# Designing a nanobody against a TnpC homeodomain protein

The target is the transposase TnpC homeodomain domain-containing protein from Reyranella soli.

Target sequence: MPSDLSAQRVELDCRRAELHCRSKALKAPRRDATEAQERAFVAELDRLEVASDELEQEISDLKTRAGQPLA

Starting nanobody, numbered sequentially rather than by an antibody scheme: QVQLVESGGGLAKPGGSLRLSCVATGTSVRFLAMGWYRQAPGKDRELVAEIDIDGTANYADSVKGRFTISRDDAKNAVYLQMSDLKSEDTAVYYCNIGPNGGGAEDPDDLAYWGQGTRVTVSS

Predicted starting complex, target first:
């Protein structure tokens, strides 16, 4: 129970760091970018937003399990 | 399509204050560094302030202690609070999507700029 939550916490911290690095590596298109490059940029932003929202949901779920209600 | 719209410019006296706003549409700025540049007549566009995705801000030496950049990702916006304005702050101010992590390349290569908002500081 406590060790399971600790391992989950470490995993979530790693995923947060990975999202941060992925975001830091993101480059806005240059002025001469094609429409395809702009679409790929917007698509990557959408993927980051989804991944971040999923991570926030898992953090919320972990907090709930830390106070775990009985069935 | 991505658009940036600046507002809040105008006429100020030396020592006065203005607050610039930039609202993005067509993309989320949550995961993007944002910046303010300015261009005085006959000069190159220069970085004024930039703010990274983690809220870390960086400023040109000429504005440190007088200007504050901030972001509100829920409103998809970035702001520049300008205080203790000086005549040399007179310029058109542009919002942009900059490189994450700072260290902007040549600003002429960046794709996403607002239309600019004029700031005039005169006695």
């Amino acid at each position: 129970m406590p060790s399971d939550l600790s391992a989950q916490r470490v995993e979530l911290d790693c995923r947060r760091a990975e999202l941060h690095c992925r975001s830091k590596a993101l480059k806005a298109p240059r002025r001469d970018a094609t429409e395809a490059q702009e679409r790929a940029f917007v698509a990557e932003l959408d993927r980051l937003e989804v991944a971040s929202d999923e991570l926030e949901q898992e953090i919320s779920d972990l907090k709930t399990r830390a106070g775990q209600p009985l069935a | 399509q991505v658009q940036l719209v600046e507002s809040g410019g105008g006429l100020a006296k030396p020592g006065g204050s203005l607050r610039l706003s930039c609202v993005a549409t067509g993309t989320s700025v949550r995961f993007l560094a944002m910046g303010w540049y300015r261009q005085a007549p006959g000069k190159d566009r220069e970085l004024v302030a930039e703010i990274d995705i983690d809220g870390t801000a960086n400023y040109a030496d000429s504005v440190k202690g007088r200007f504050t950049i901030s972001r509100d990702d829920a409103k998809n916006a970035v702001y520049l609070q300008m205080s203790d304005l000086k005549s040399e702050d007179t310029a058109v101010y542009y919002c942009n999507i900059g490189p994450n992590g700072g260290g902007a390349e040549d600003p002429d290569d960046l794709a996403y700029w607002g239309q600019g908002t004029r700031v005039t500081v005169s006695s």

All structures and binding outcomes here are predictions from a model of the interface, not measurements.

## Trial 1

What do the edits N100V, G101E and A111M do in the binder's CDR3?

Result: The prediction is about level, and the starting design stays. V100 gives up the asparagine's hydrogen bond to the backbone of target S23 and its contact with K24. In exchange, E101 meets target K27, and M111 reaches beyond target R30 to P29, R31 and E38. Gains and losses may cancel.

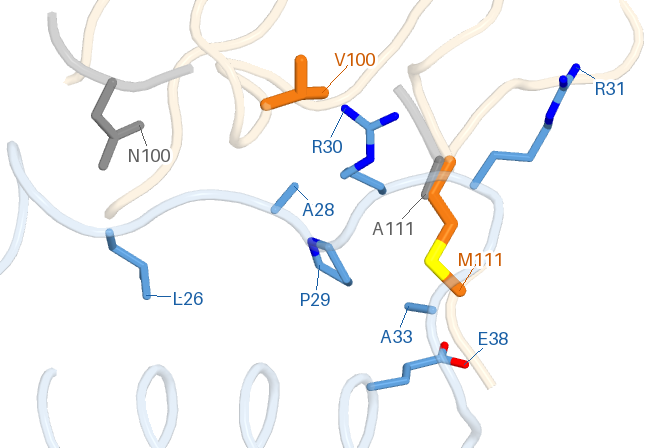
A111M and N100V near target L26, P29, R30, R31 and E38, with old side chains in gray, new ones in orange and target residues in blue. The close-ups each come from a single predicted structure, whose polar contacts are dashed; the text follows the consensus of the predictions, so the two can differ.

## Trial 2

How does the binder respond to L110Y alone?

Result: It is about as likely to bind, by the model, and the edit is dropped. The leucine only grazes target R31, and the tyrosine merely brushes P29, R30 and R31. This position seems too peripheral for a ring to add much.

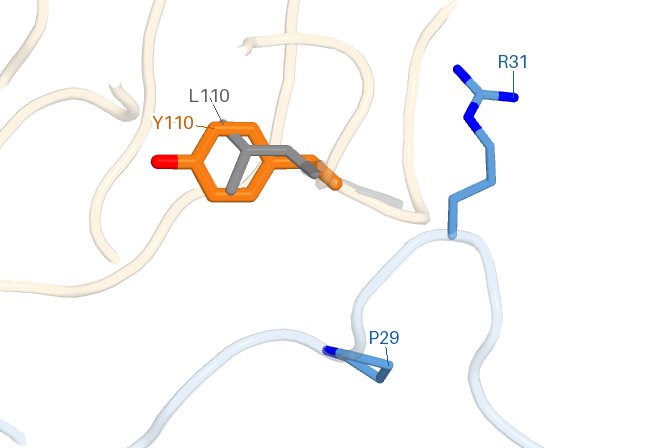
L110Y beside target P29 and R31.

## Trial 3

What happens with F31P in CDR1, plus N100I and D108Y in CDR3?

Result: Predicted binding hardly changes, so the starting design remains. P31 loses the phenylalanine's contacts with target E49 and S52, but keeps L48, adds L45 and hydrogen-bonds to S23 through its backbone. The CDR3 edits remove hydrogen bonds to target S23 and R31, while binder I97 settles against target A28 and F41, perhaps compensating.

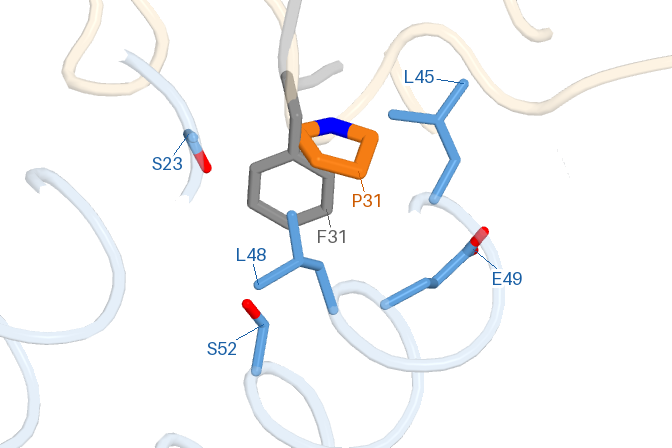
F31P among target S23, L45, L48, E49 and S52.

## Trial 4

What is the effect of L32D in CDR1?

Result: The variant is a far poorer predicted binder and is discarded. Binder L32 rests against the hydrophobic target residues F41 and L45. With aspartate there, the model cannot place the binder reliably. The likely reason is the cost of stripping water from a charged group and setting it against a nonpolar surface.

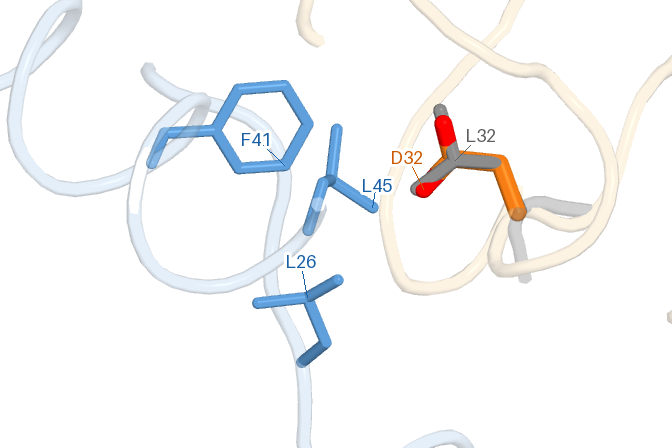
L32D laid onto the earlier design's pose, near target L26, F41 and L45.

## Trial 5

How does L110Y fare when paired with D109N?

Result: The pair roughly ties with the starting design in the prediction and is not kept. N109 loses the salt bridge to target R30, yet still lies against it and retains the backbone hydrogen bond with R31. Y110 again only skims the surface. The salt bridge looks dispensable, although new contacts, including a hydrogen bond from binder Y112 to target E38, may mask its loss.

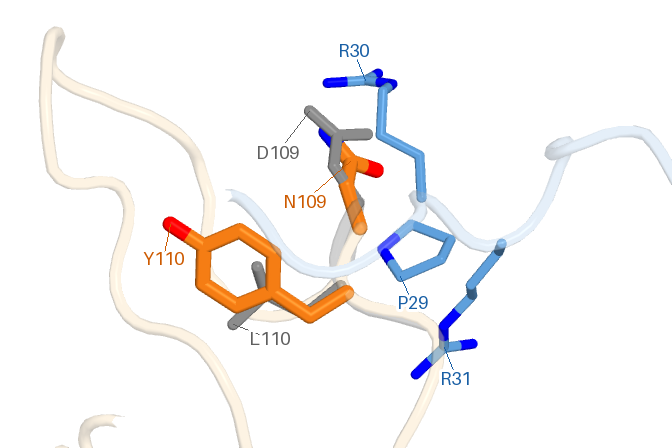
D109N and L110Y beside target P29, R30 and R31.

## Trial 6

What do P99D, A104P and A111L do together in CDR3?

Result: This variant comes out ahead in the prediction and becomes the best design so far. Where P99 has no lasting contact, D99 lies along target K27, hydrogen-bonds to the backbone of A28 and forms a salt bridge with target R30, which binder D109 relinquishes. P104 only grazes that arginine.

L111 extends the alanine's contact with target R30 to P29, R31 and E38, and adds a backbone hydrogen bond with P29. An acid and a larger hydrophobic side chain plausibly suit this target loop, whose basic residues have charged tips and long nonpolar stems. No single edit can take the credit.

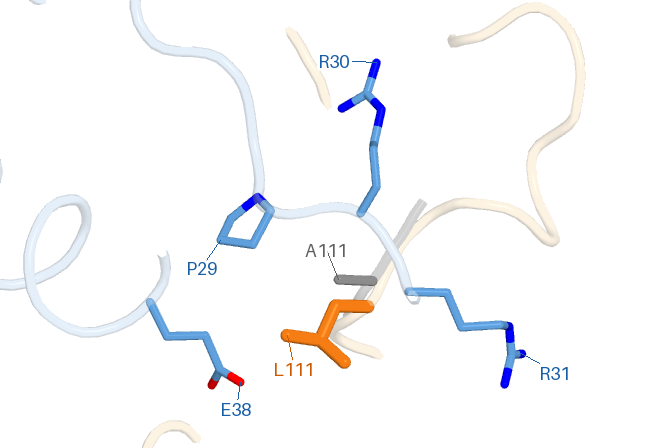
A111L with target P29, R30, R31 and E38.

## Trial 7

Building on that design, what follows from D109G and L111F?

Result: The variant is predicted to bind worse, and neither edit is kept. G109 preserves the backbone hydrogen bond with target R31, and F111 has the same partners as the leucine. Elsewhere, binder R30 loses its packing against target E49, but the contacts do not clearly explain the decline.

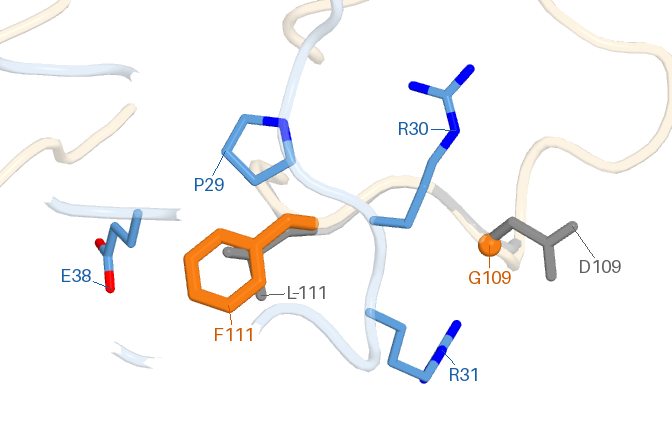
L111F and D109G near target P29, R30, R31 and E38.

## Trial 8

Where do I53P in CDR2 and D99S and L110Y in CDR3 leave the binder?

Result: It comes out behind in the prediction, so the trial 6 design stands. P53 loses the isoleucine's hold on target H20, S23 and K24, and neighboring binder D52 loses its salt bridge to K24. S99 keeps the hydrogen bond to target A28 but cannot pair by charge with target R30, which returns to binder D109. Y110 lacks the leucine's contact with that arginine. Any of these losses could contribute.

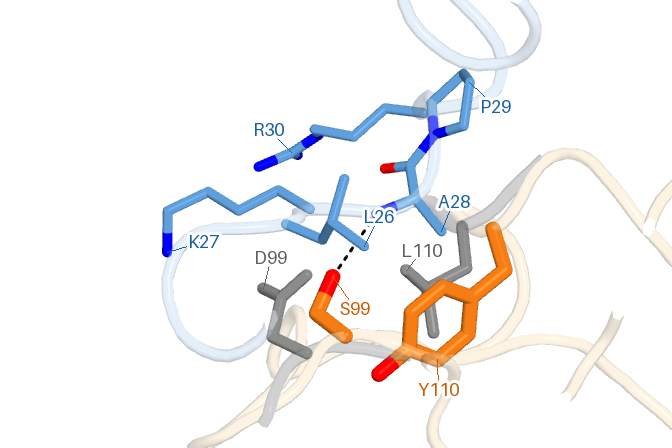
D99S and L110Y along target residues L26 to R30.

## Trial 9

What does Y112R do at the end of CDR3?

Result: The edit makes the design less likely to bind, by the model, and is dropped. The tyrosine lies against target P29 and F41 while hydrogen-bonding to E38. Arginine forms a salt bridge with E38 but gives up the nonpolar contacts, and binder L110 and L111 come away from target R30. A charge pair apparently cannot replace the ring's fit.

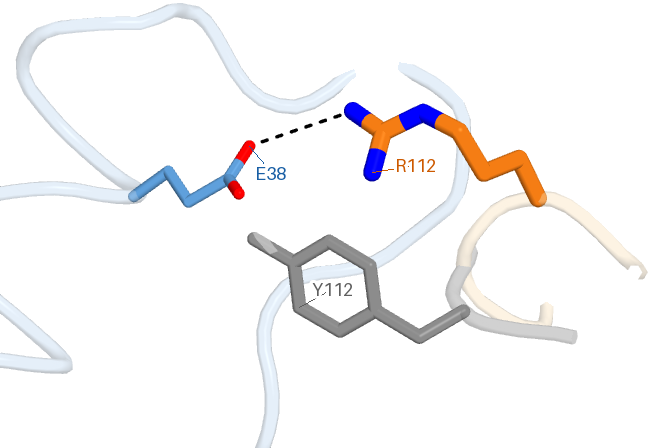
Y112R beside target E38, with the old binder laid onto the new pose.

## Trial 10

How do F31Y and P104D affect the design?

Result: It is inferior by the score, and both edits are set aside. Y31 stays against target S23, L48 and E49 and hydrogen-bonds to S52, while D104 loses the proline's faint touch on target R30. Nearby, target E49 loses its hydrogen bond with binder S28 and its packing with binder R30. The added hydroxyl may unsettle CDR1, though its effect is not isolated.

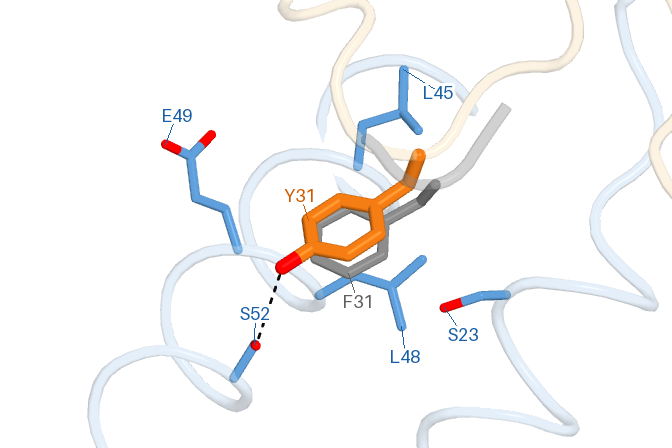
F31Y among target S23, L45, L48, E49 and S52.

## Trial 11

What comes of combining F31I with D99G?

Result: The variant falls far behind in the prediction and is not kept. I31 still finds target L45, L48 and E49, but G99 abandons the aspartate's contacts with target K27, A28 and R30. Binder R30 also loses its salt bridge to target E49, and binder L32 parts from target F41. Weakening CDR1 and CDR3 together may account for the size of the drop.

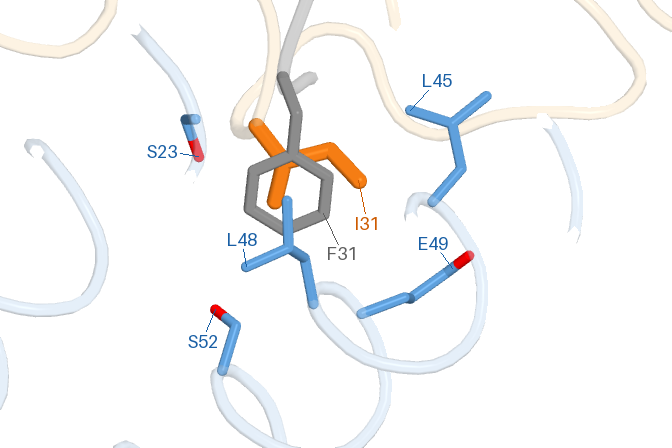
F31I with target S23, L45, L48, E49 and S52.

## Trial 12

What if the binder takes R30L, D108Y and L111S?

Result: It is far less likely to bind, by the model, and the edits are discarded. No dependable bound arrangement emerges, so only the old contacts offer clues. Binder R30 forms salt bridges with target E49 and D53, the backbone of binder D108 bonds to target R31, and L111 nestles among target P29, R30, R31 and E38. Removing both charge pairing and nonpolar bulk is probably too costly.

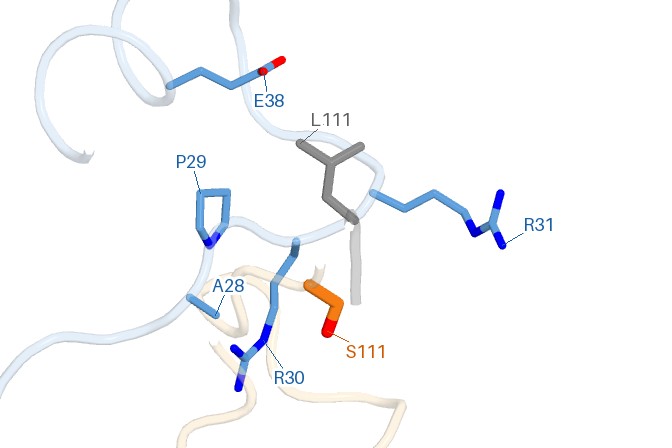
L111S laid onto the earlier design's pose, near target P29, R30, R31 and E38.

## Trial 13

How do L32H and D99W perform together?

Result: They give a much poorer predicted binder, leaving the best design so far unchanged. H32 still meets target F41 and L45. W99 covers target K27, A28 and R30 and keeps the hydrogen bond to A28, but loses the salt bridge. A polar ring on a hydrophobic patch, the missing charge, or both could be responsible. Touching the same residues need not mean suiting them.

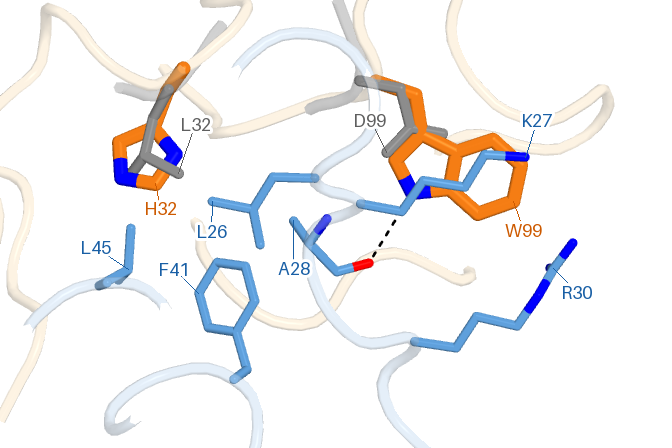
D99W and L32H with target K27, A28, R30, F41 and L45.

## Trial 14

What difference does L110R make?

Result: The score is about even, and the leucine stays. Arginine trades contact with target R30 for a light brush against R31, while binder L111 and Y112 lose their hydrogen bonds to target P29 and E38. The contacts do not show why this costs so little, but position 110 again appears tolerant.

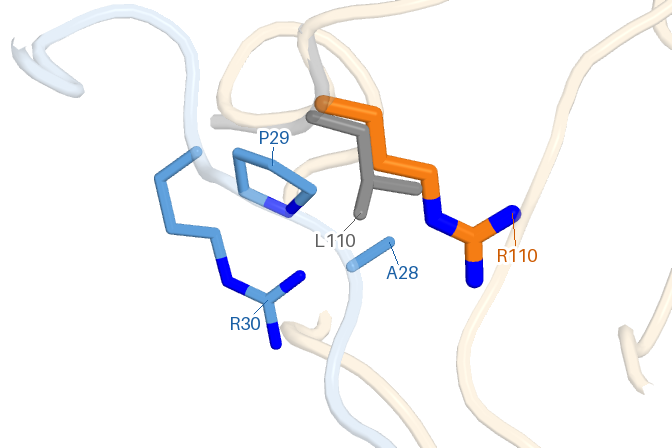
L110R near target A28, P29 and R30.

## Trial 15

What happens with L32I in CDR1 and I97Y in CDR3?

Result: The variant is a better predicted binder and becomes the best design so far. I32 keeps target F41 and L45 and adds L26. Y97 leans on target F41, whereas the isoleucine only grazes A28. Binder G98 and N100 gain backbone hydrogen bonds with target A28 and L26, and binder T27 meets target V42.

These gains seem to outweigh losses in CDR2, where D52 releases target K24 and I53 leaves target H20 and S23. This trial alone cannot separate the two edits.

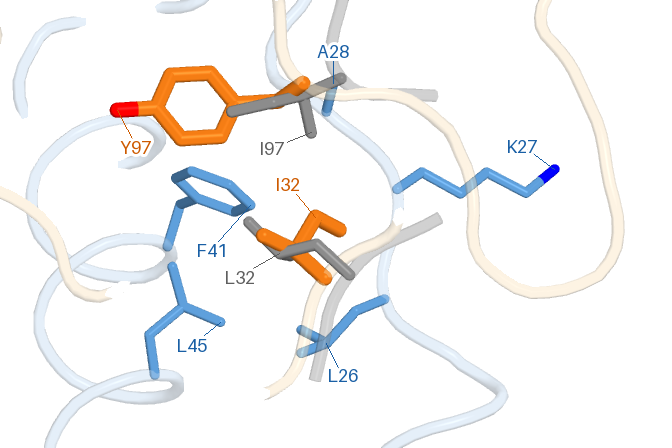
L32I and I97Y among target L26, A28, F41 and L45.

## Trial 16

With I32 in place, what does the reversal Y97I do?

Result: This design is superior by the score and is carried forward. I97 now reaches target F41, as the tyrosine does. Binder G98 loses its backbone bond to target A28, but binder D52 regains its salt bridge with target K24, and I53 rests against target S23 and K24. The smaller side chain may let CDR2 settle back.

Only L32I now separates this design from that of trial 6, so the net gain belongs to that edit.

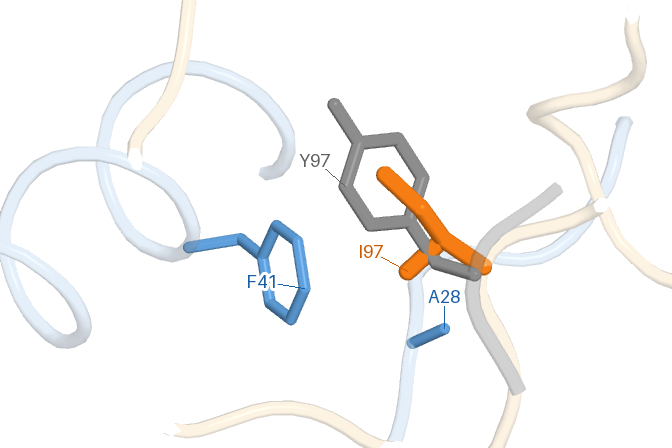
Y97I beside target A28 and F41.

## Trial 17

How does the binder fare with G26S, R30N and D52S?

Result: It is predicted to bind far worse, and the edits are dropped. N30 hydrogen-bonds to target E49 but lacks the arginine's salt bridges to E49 and D53 and its bond to target S52. Binder S52 loses the salt bridge to target K24, while S26 gives up only a faint contact with target V42. The lost charge pairs are the likeliest cause, though their shares are unknown.

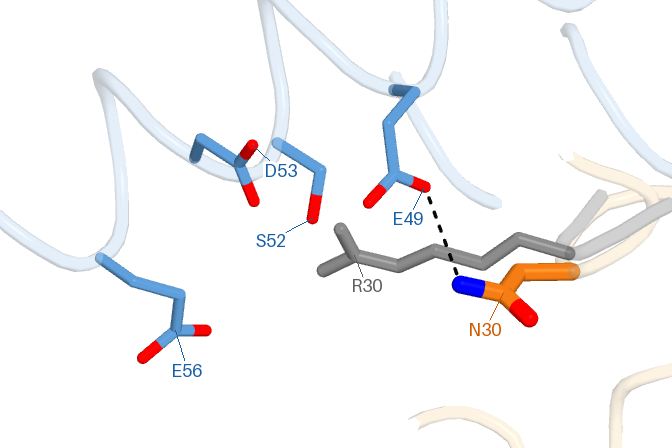
Binder R30N facing target E49, S52, D53 and E56.

## Trial 18

What is the effect of Y112D?

Result: The variant is far inferior by the score and is discarded. The tyrosine fits against target P29, E38 and F41 and hydrogen-bonds to E38. With aspartate, the model finds no convincing placement. Presumably the short acid both leaves the nonpolar surface uncovered and repels E38.

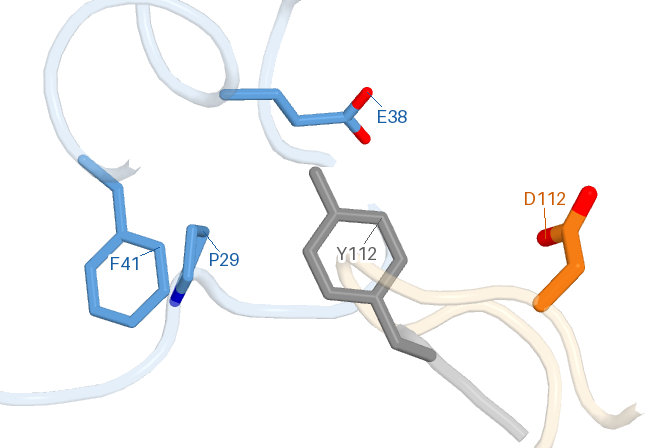
Y112D with target P29, E38 and F41.

## The final design

The best design overall comes from trial 16: QVQLVESGGGLAKPGGSLRLSCVATGTSVRFIAMGWYRQAPGKDRELVAEIDIDGTANYADSVKGRFTISRDDAKNAVYLQMSDLKSEDTAVYYCNIGDNGGGPEDPDDLLYWGQGTRVTVSS

It carries L32I, P99D, A104P and A111L. It is predicted to bind far better than the starting design, with moderate confidence in the modeled interface.

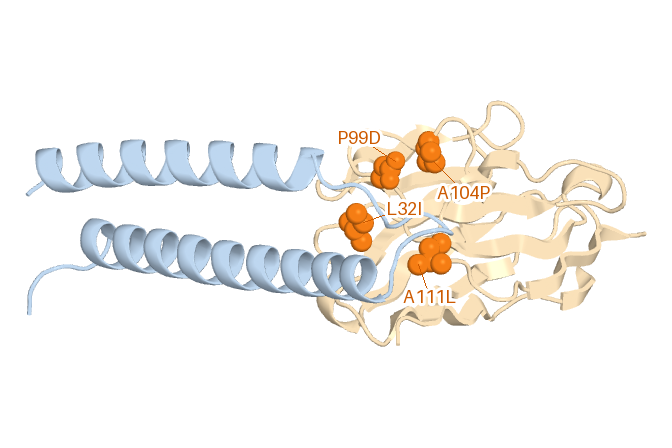
The whole final complex, with the target in pale blue, the binder in pale orange and side chains that differ from the start as orange spheres.

## What this target wants from a binder

The predictions favor nonpolar side chains around target L26, F41 and L45. Isoleucine is preferred to leucine at binder position 32 and to tyrosine at 97. At 112 they favor tyrosine, which covers target P29 and F41 while hydrogen-bonding to E38.

Around that patch, the favored designs match charges: binder R30 with target E49 and D53, binder D52 with target K24, and binder D99 with target R30. Binder F31 and I53 add nonpolar contact with the target's helices, while L111 and backbone hydrogen bonds from CDR3 hold its loop. These preferences are less certain because they come from combined edits. Binder position 110 tolerates leucine, tyrosine or arginine.

The predictions argue most clearly against aspartate at binder position 32 or 112, and also against arginine at 112. They likewise disfavor combinations that strip the charge from binder position 30, 52 or 99.